Scientist: The target is a twin-arginine translocation signal domain-containing protein from Myxococcota, possibly just one domain of it, and the binder is a nanobody.

Target: MLAEDPLDGPPVSRRRWLQTGAAILGALTGVGYAGSASAATRVVALGEVASKVRRDERWLERELKKALKAELARIELPKNARDHFVLSVSLTQLFTKQREGRDPKRGEAESTAVISAVLRKAKGGTLHAILRGKATAVDSHVDAREIELSALHGAVHSALRRVPDAIST

Starting design: EVQLVESGGGLVQAGGSLRLSCAASGSIFDINLMGWYRQAPGKQRVVVASILSDGDTSYSNSVKGRFTISRDNAKNTVYLQMNSLKPEDTAVYYCWLFQFPNRRYWGQGTQVTVSS

In silico complex, binder last:
């Protein structure tokens, strides 16, 4: 049965995260770490989350926050860290190009998302690191918001994969 | 694994109405977007409508004003109320969802046939 169809049959259109491995993330999220991550000491807590673009579209901040929470729960962080951190994230760019109506068989959409993630020590608020995440998603014949969410997820992954190294001495 | 089960398709005369339902189950984490695509005979699968978790909706131009999408987040279920149906709405309708990290899932499809 076709309960899951990652290639969407013919004609072939392909979801890709430039700079990310989306299939890898999907394989890791369901099993071994969910309970562990929810019970773990919060070495990195999520602080302020905002969009600096398209601010009238409140869903952008909401979905960014959801992706950040999910990614932080997946990341292996030091369990006995001496410092705790607060991660504040801004969506700084979201550019989407869609060519609907030009060629129905080539209705390609492209979205690029950029986030800035600022790590500060929880005690004192000292700036510790600034991490930039960027991703571009390209697909055909898909919902415009789906492609934007895909880019946003990629940008989150791109930035947050560097958090463990950033908080290590 | 995620399973999507559609229901509510069938044969209806032009001008009539149908309501599609789709329930998601399995490894559900935090669904970003749910919606419906359709594929008419010999054509590509195209978006019909989508809905974010806060209820914000989007529709293709061909169905605006005639179709209404809604969702019940507690049941992980999405609905498509289709009114004023036309023969060109004849297609297999696929329920779909998108969730972190960049995972898209499809239902089996349910046939909607609109006779003139």
């Amino acid at each position: 049965m076709l309960a899951e169809d990652p290639l969407d049959g013919p004609p072939v259109s392909r979801r890709r995260w430039l700079q990310t491995g989306a299939a890898i993330l999907g394989a890791l999220t369901g099993v071994g770490y969910a309970g562990s991550a929810s019970a773990a000491t919060r070495v990195v807590a999520l602080g302020e989350v905002a969009s600096k673009v398209r601010r009238d579209e409140r869903w952008l901040e909401r979905e960014l926050k959801k992706a950040l929470k999910a990614e932080l729960a997946r990341i292996e962080l030091p369990k006995n860290a001496r410092d705790h951190f607060v991660l504040s994230v801004s969506l700084t760019q979201l550019f989407t190009k869609q060519r609907e109506g030009r060629d129905p068989k080539r209705g390609e959409a492209e979205s690029t998302a950029v986030i800035s993630a600022v790590l500060r020590k929880a005690k004192g608020g000292t700036l510790h690191a600034i991490l930039r995440g960027k991703a571009t998603a390209v697909d055909s014949h898909v919902d415009a918001r789906e492609i934007e969410l895909s880019a946003l997820h990629g940008a989150v992954h791109s930035a947050l994969r560097r958090v463990p190294d950033a908080i290590s001495t | 694994e995620v399973q999507l089960v559609e229901s509510g398709g069938g044969l209806v005369q032009a001008g009539g109405s149908l309501r599609l339902s789709c329930a998601a189950s399995g490894s559900i984490f935090d669904i970003n977007l749910m919606g419906w695509y359709r594929q008419a005979p010999g054509k590509q699968r195209v978006v019909v409508a989508s809905i974010l978790s806060d209820g914000d909706t989007s529709y293709s131009n061909s169905v605006k004003g005639r179709f209404t999408i809604s969702r019940d987040n507690a049941k992980n279920t999405v609905y498509l109320q289709m009114n004023s149906l036309k023969p060109e709405d004849t297609a297999v309708y696929y329920c779909w969802l998108f969730q972190f990290p960049n995972r898209r899932y499809w239902g089996q499809g349910t046939q909607v046939t609109v006779s003139s």

How does the nanobody sit?

Colleague: All the structures and outcomes here are computed, not measured. Numbering runs sequentially along each chain, with no antibody scheme.

CDR1 and CDR2 meet a helical stretch of the target that includes W59, R62, E63 and K66, and also reach its R145. CDR3 lies against the target helix bearing E146, L149, S150 and H153. The framework takes part too: the nanobody's Y37, Q44 and V47 touch the target loop from H141 to D143.

Scientist: If F100P were made, would you predict a stronger or weaker binder?

Colleague: Much weaker than the template, meaning the best design so far. F100 in CDR3 packs against the target's A67, A70, E71 and H153, and the proline variant has no reliable pose. Proline offers less surface and restricts the backbone, and either could matter.

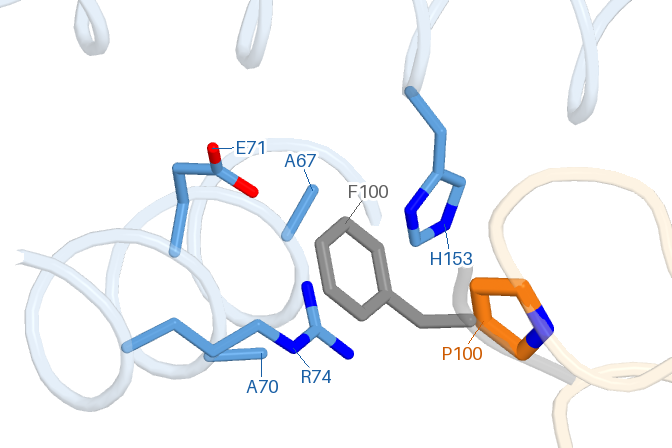
F100P near target residues A67, A70, E71 and H153, with the old side chain gray, the new one orange and the target's residues blue. Each close-up shows one of several predicted models, with close polar atoms joined by dashes; only those that persist from model to model count as bonds in the text.

Scientist: How should the P101A variant rank against the template?

Colleague: Far below it in predicted binding. P101 in CDR3 only grazes the target's W17 and H153, so lost contact hardly explains why the variant cannot be placed confidently. Its ring may hold the loop in a useful shape.

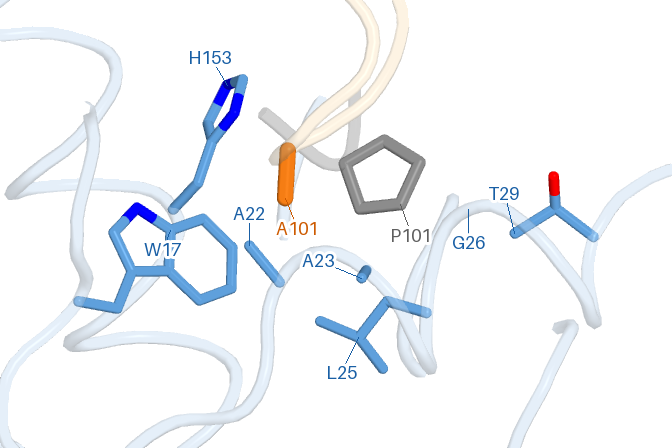
P101A, superimposed on the template's pose, near target residues W17, L25 and H153.

Scientist: Might S50R/S58L be expected to bind more poorly?

Colleague: Yes, far more poorly. In CDR2, S50 hydrogen-bonds to the target's D143 and R145, which S58 just brushes. No dependable pose emerges with the larger pair. Arginine might crowd this spot or repel the target's R145, but the two mutations can't be judged separately.

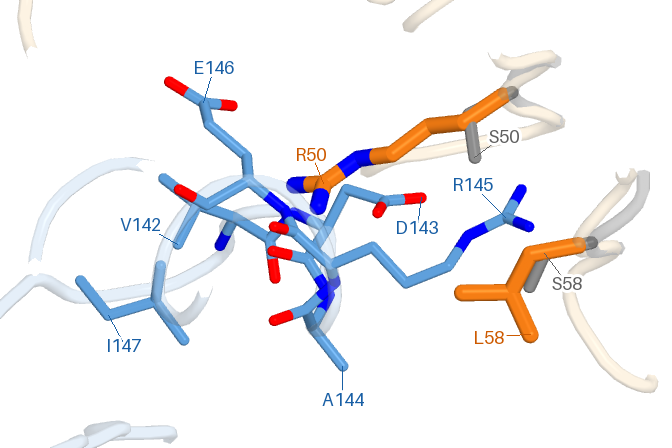
S50R/S58L, overlaid on the template's pose, near target residues D143, R145 and E146.

Scientist: Is the R104G variant a weaker or stronger partner?

Colleague: Much weaker, the prediction says. R104 in CDR3 forms salt bridges with the target's D139 and E146, although it also sits near the positive R15. Glycine can make neither bridge and loosens the backbone, and the pose becomes uncertain. I infer that pairing with the two acids outweighs the nearby like charge.

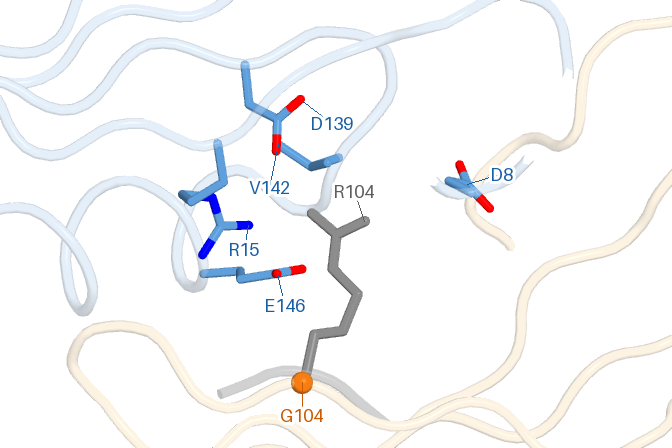
R104G, set on the template's pose, near target residues R15, D139 and E146.

Scientist: With F98L, would you call the result stronger or weaker?

Colleague: Weaker, as modelled, though less drastically. F98 in CDR3 lies against the target's E146, L149, S150 and H153. Leucine keeps the hydrophobic character but yields no trustworthy pose. Its short, branched shape may fit this helix surface poorly.

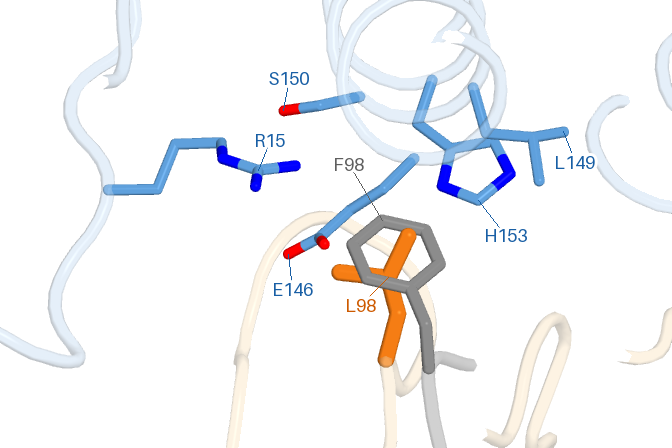
F98L near target residues E146, L149, S150 and H153.

Scientist: Where does F29K/D30Q rank against the template?

Colleague: Far below it, by prediction. In CDR1, F29 has no consistent target contact, while D30 packs on the target's K66 and forms a salt bridge with it. The variant has no settled pose. Glutamine gives up the charge pairing, and lysine may disturb a loop that phenylalanine supports from within. Either could be responsible.

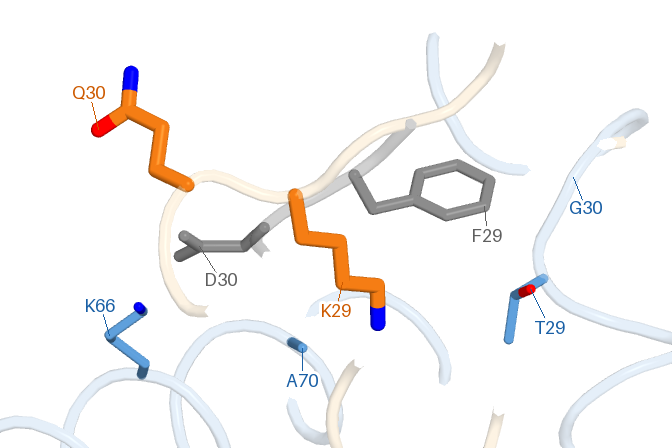
F29K/D30Q, superimposed on the template's pose, near target residues K66 and A70.

Scientist: Would you expect poorer binding from I31P/L33R?

Colleague: Yes, much poorer binding is expected. I31 in CDR1 scarcely reaches the target's K66, but L33 is nestled among its D143, R145, E146 and L149. The variant can't be positioned with confidence. Despite the nearby acids, arginine may be too long or too close to the target's R145, and proline could also distort the loop.

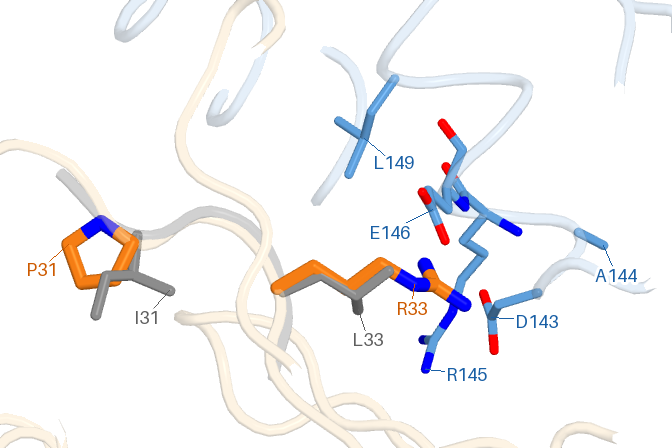
I31P/L33R, overlaid on the template's pose, near target residues D143, R145, E146 and L149.

Scientist: Does F29S/D30G make a weaker or stronger partner?

Colleague: A far weaker one, it appears from the model, again without a reliable pose. As with the earlier pair at these positions, the nanobody loses both its F29 ring and the D30 charge facing the target's K66. Large and small replacements both fare badly, but that doesn't tell us which position matters.

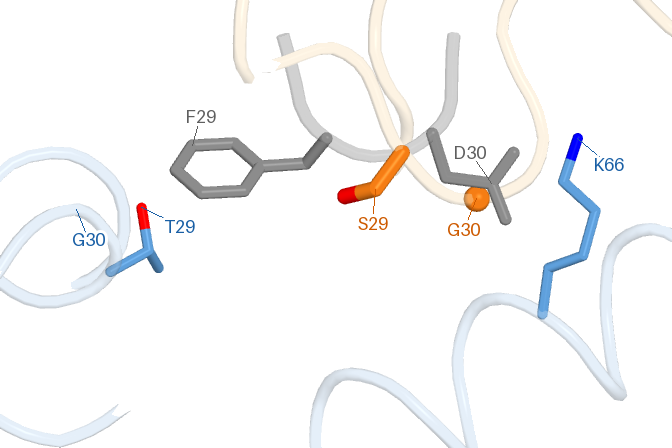
F29S/D30G, set on the template's pose, near target residues T29, G30 and K66.

Scientist: If I31S/W96N were made, would the binder be stronger or weaker?

Colleague: Stronger, in the prediction, and it becomes the template. Where I31 only skimmed the target's K66, S31 packs against it and hydrogen-bonds to the target's E63 and H153. In CDR3, W96 rested on the target's E146, which N96 hardly reaches.

The pose shifts as well. The nanobody's F98 leaves the target's L149, S150 and H153, its F100 picks up E146 and L149, and its D56 gains packing on W59. A small hydroxyl plausibly suits the polar surroundings of position 31, but removing the bulky tryptophan may also allow the new fit.

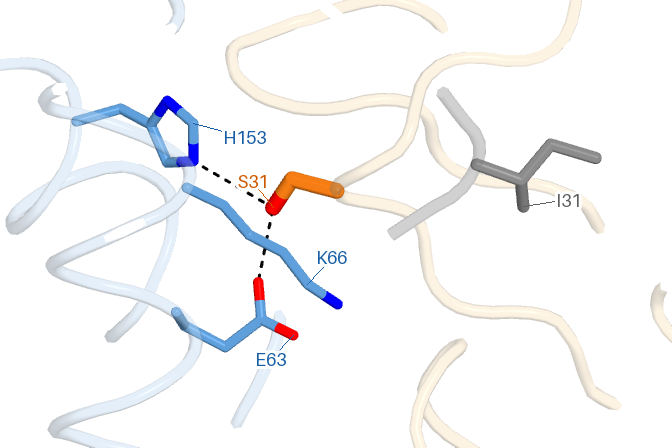
I31S near target residues E63, K66 and H153, with the earlier binder superimposed on the new pose.

Scientist: How should D30T/L33K rank against that new template?

Colleague: Far below it in modelled binding, with no convincing pose. D30 now hydrogen-bonds to the target's K66 through its backbone, which threonine could in principle do too. L33 packs on the target's D143 and E146. This is the second time a long cation at 33 accompanies a large loss, so the spot may prefer compact nonpolar packing, though both variants carry another mutation.

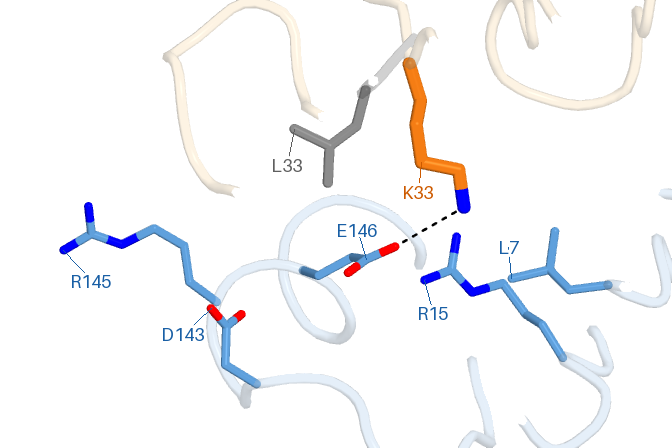
L33K near target residues D143, R145 and E146.

Scientist: Might T57A/F98M be expected to bind more poorly?

Colleague: No, it is predicted to bind better, and both mutations carry forward. Position 57 in CDR2 only brushes the target's R145 before and after, and M98 packs on the target's E146 as F98 did. The pose moves: the nanobody's S50 gains packing on the target's D143, and its D54 no longer sits close to the like-charged E63. Meanwhile the nanobody's Y37 loses a hydrogen bond to the D143 backbone, and its D56 leaves the target's W59.

Flexible, unbranched methionine may adapt where leucine did not, but leucine was in a different template, and the contacts don't show which mutation helps.

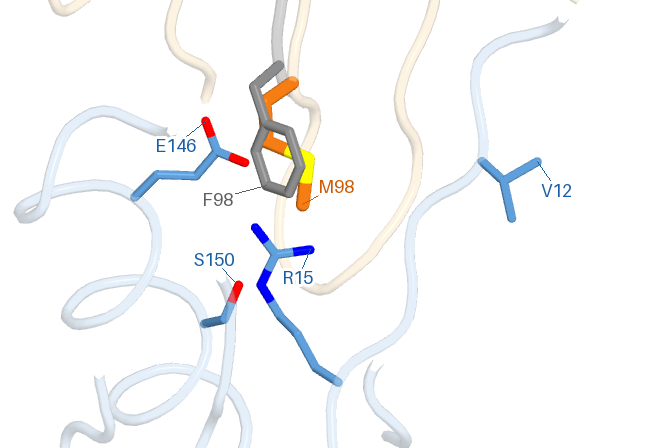
F98M near target residues R15, E146 and S150.

Scientist: Is S50N/M98F a weaker or stronger partner?

Colleague: Weaker, according to the prediction. S50 both packs on and hydrogen-bonds to the target's D143. N50 keeps the bond and adds one to the target's R145, but loses the packing. The restored F98 rests on the target's E146 just as methionine does. Elsewhere, the nanobody's L33 loses its packing on D143, while its D56 regains the target's W59. A looser fit around D143 might be the cost, or the return to phenylalanine might be. An extra hydrogen bond doesn't guarantee a gain.

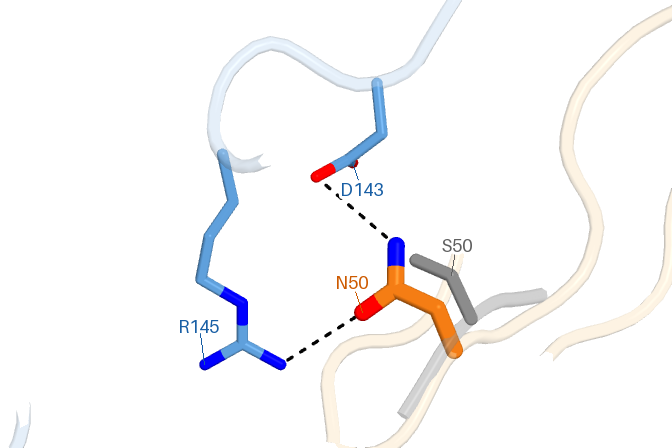
S50N near target residues D143 and R145.

Scientist: With D54E, would you predict a stronger or weaker binder?

Colleague: Stronger, so this is the new template. D54 in CDR2 packs on the target's R62 and forms a salt bridge with it. E54 keeps both and also pairs with the target's K66. The pose shifts, the nanobody's S53 loses its hydrogen bond to K66, and the glutamate lies near the target's acidic E63. As this is a lone mutation, it earns the credit, probably because the extra methylene lets one carboxylate reach both basic residues.

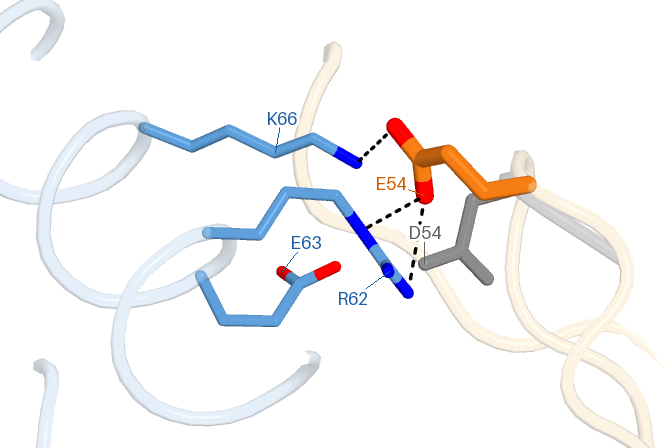
D54E near target residues R62, E63 and K66, with the earlier binder superimposed on the new pose.

Scientist: Where does L33F/S50N rank against the template?

Colleague: Below it, as computed. L33 packs on the target's D143 and E146, whereas F33 rests on R145 and E146. N50 loses serine's hold on D143 and only grazes that region. In the shifted pose the nanobody's S58 hydrogen-bonds to the target's D143 and R145, but framework residues V46 and V47 lose their packing on the target's H141, and V47 loses its backbone hydrogen bond there. The two larger side chains may lever the framework away from that loop.

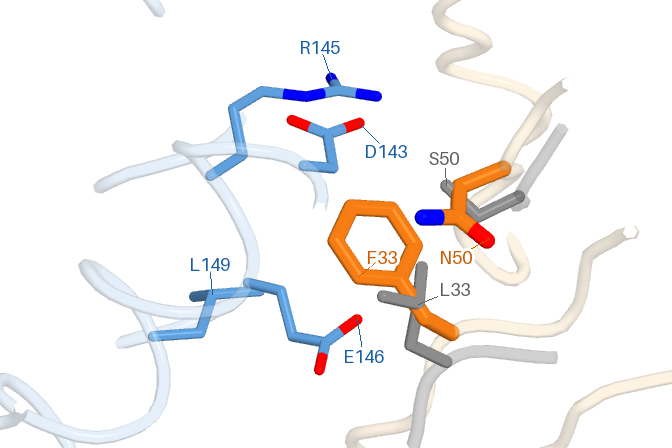
L33F/S50N near target residues D143, R145, E146 and L149.

Scientist: Might L33F alone be expected to bind more poorly?

Colleague: Yes, poorer binding is expected. F33 keeps leucine's contacts with the target's D143 and E146 and adds R145, but the pose moves. The nanobody's S53 regains its bond to the target's K66, and its F100 picks up S150. However, the nanobody's V47, L52 and P101 lose packing on the target's H141, R145 and H153, respectively. The ring seems to gain local contact at the expense of the wider fit, and it lowers predicted binding even without S50N.

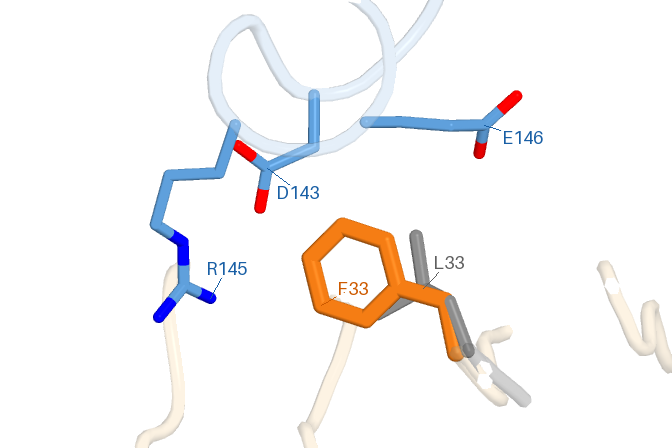
L33F near target residues D143, R145 and E146.

Scientist: Which design comes out best overall?

Colleague: The one carrying I31S/D54E/T57A/W96N/F98M. Its predicted binding is far better than the starting design's, and its interface is modelled with confidence.

Final design: EVQLVESGGGLVQAGGSLRLSCAASGSIFDSNLMGWYRQAPGKQRVVVASILSEGDASYSNSVKGRFTISRDNAKNTVYLQMNSLKPEDTAVYYCNLMQFPNRRYWGQGTQVTVSS

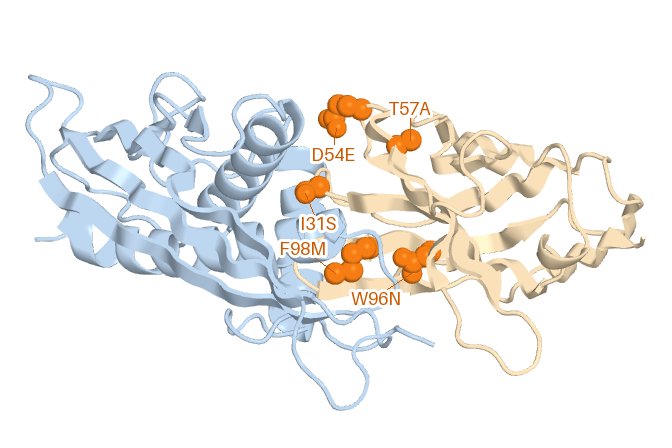
The whole final complex, with the target pale blue, the binder pale orange and the side chains that differ from the start as orange spheres.

Scientist: So what does this target want from a binder?

Colleague: The predictions favor complementary charges at two patches: a glutamate at nanobody position 54, spanning the target's R62 and K66, and an arginine at 104, pairing with its D139 and E146. Along the target helix from E146 to H153, they favor the nanobody's F100 for packing and P101, probably for loop shape. Leucine at 33 and a small serine at 50 fit against the target's D143, while the framework's Y37, Q44, V46 and V47 hold the adjoining H141 and V142.

Serine at 31, bonding to the target's E63 and H153, and methionine at 98 are favored too, though only as tested, alongside W96N and T57A respectively.

The predictions disfavor phenylalanine at 33, leucine at 98, proline at 100, alanine at 101 and glycine at 104. On the less certain evidence of paired mutations, they also argue against long cations at 33, larger residues at 50, and replacing F29 and D30 together.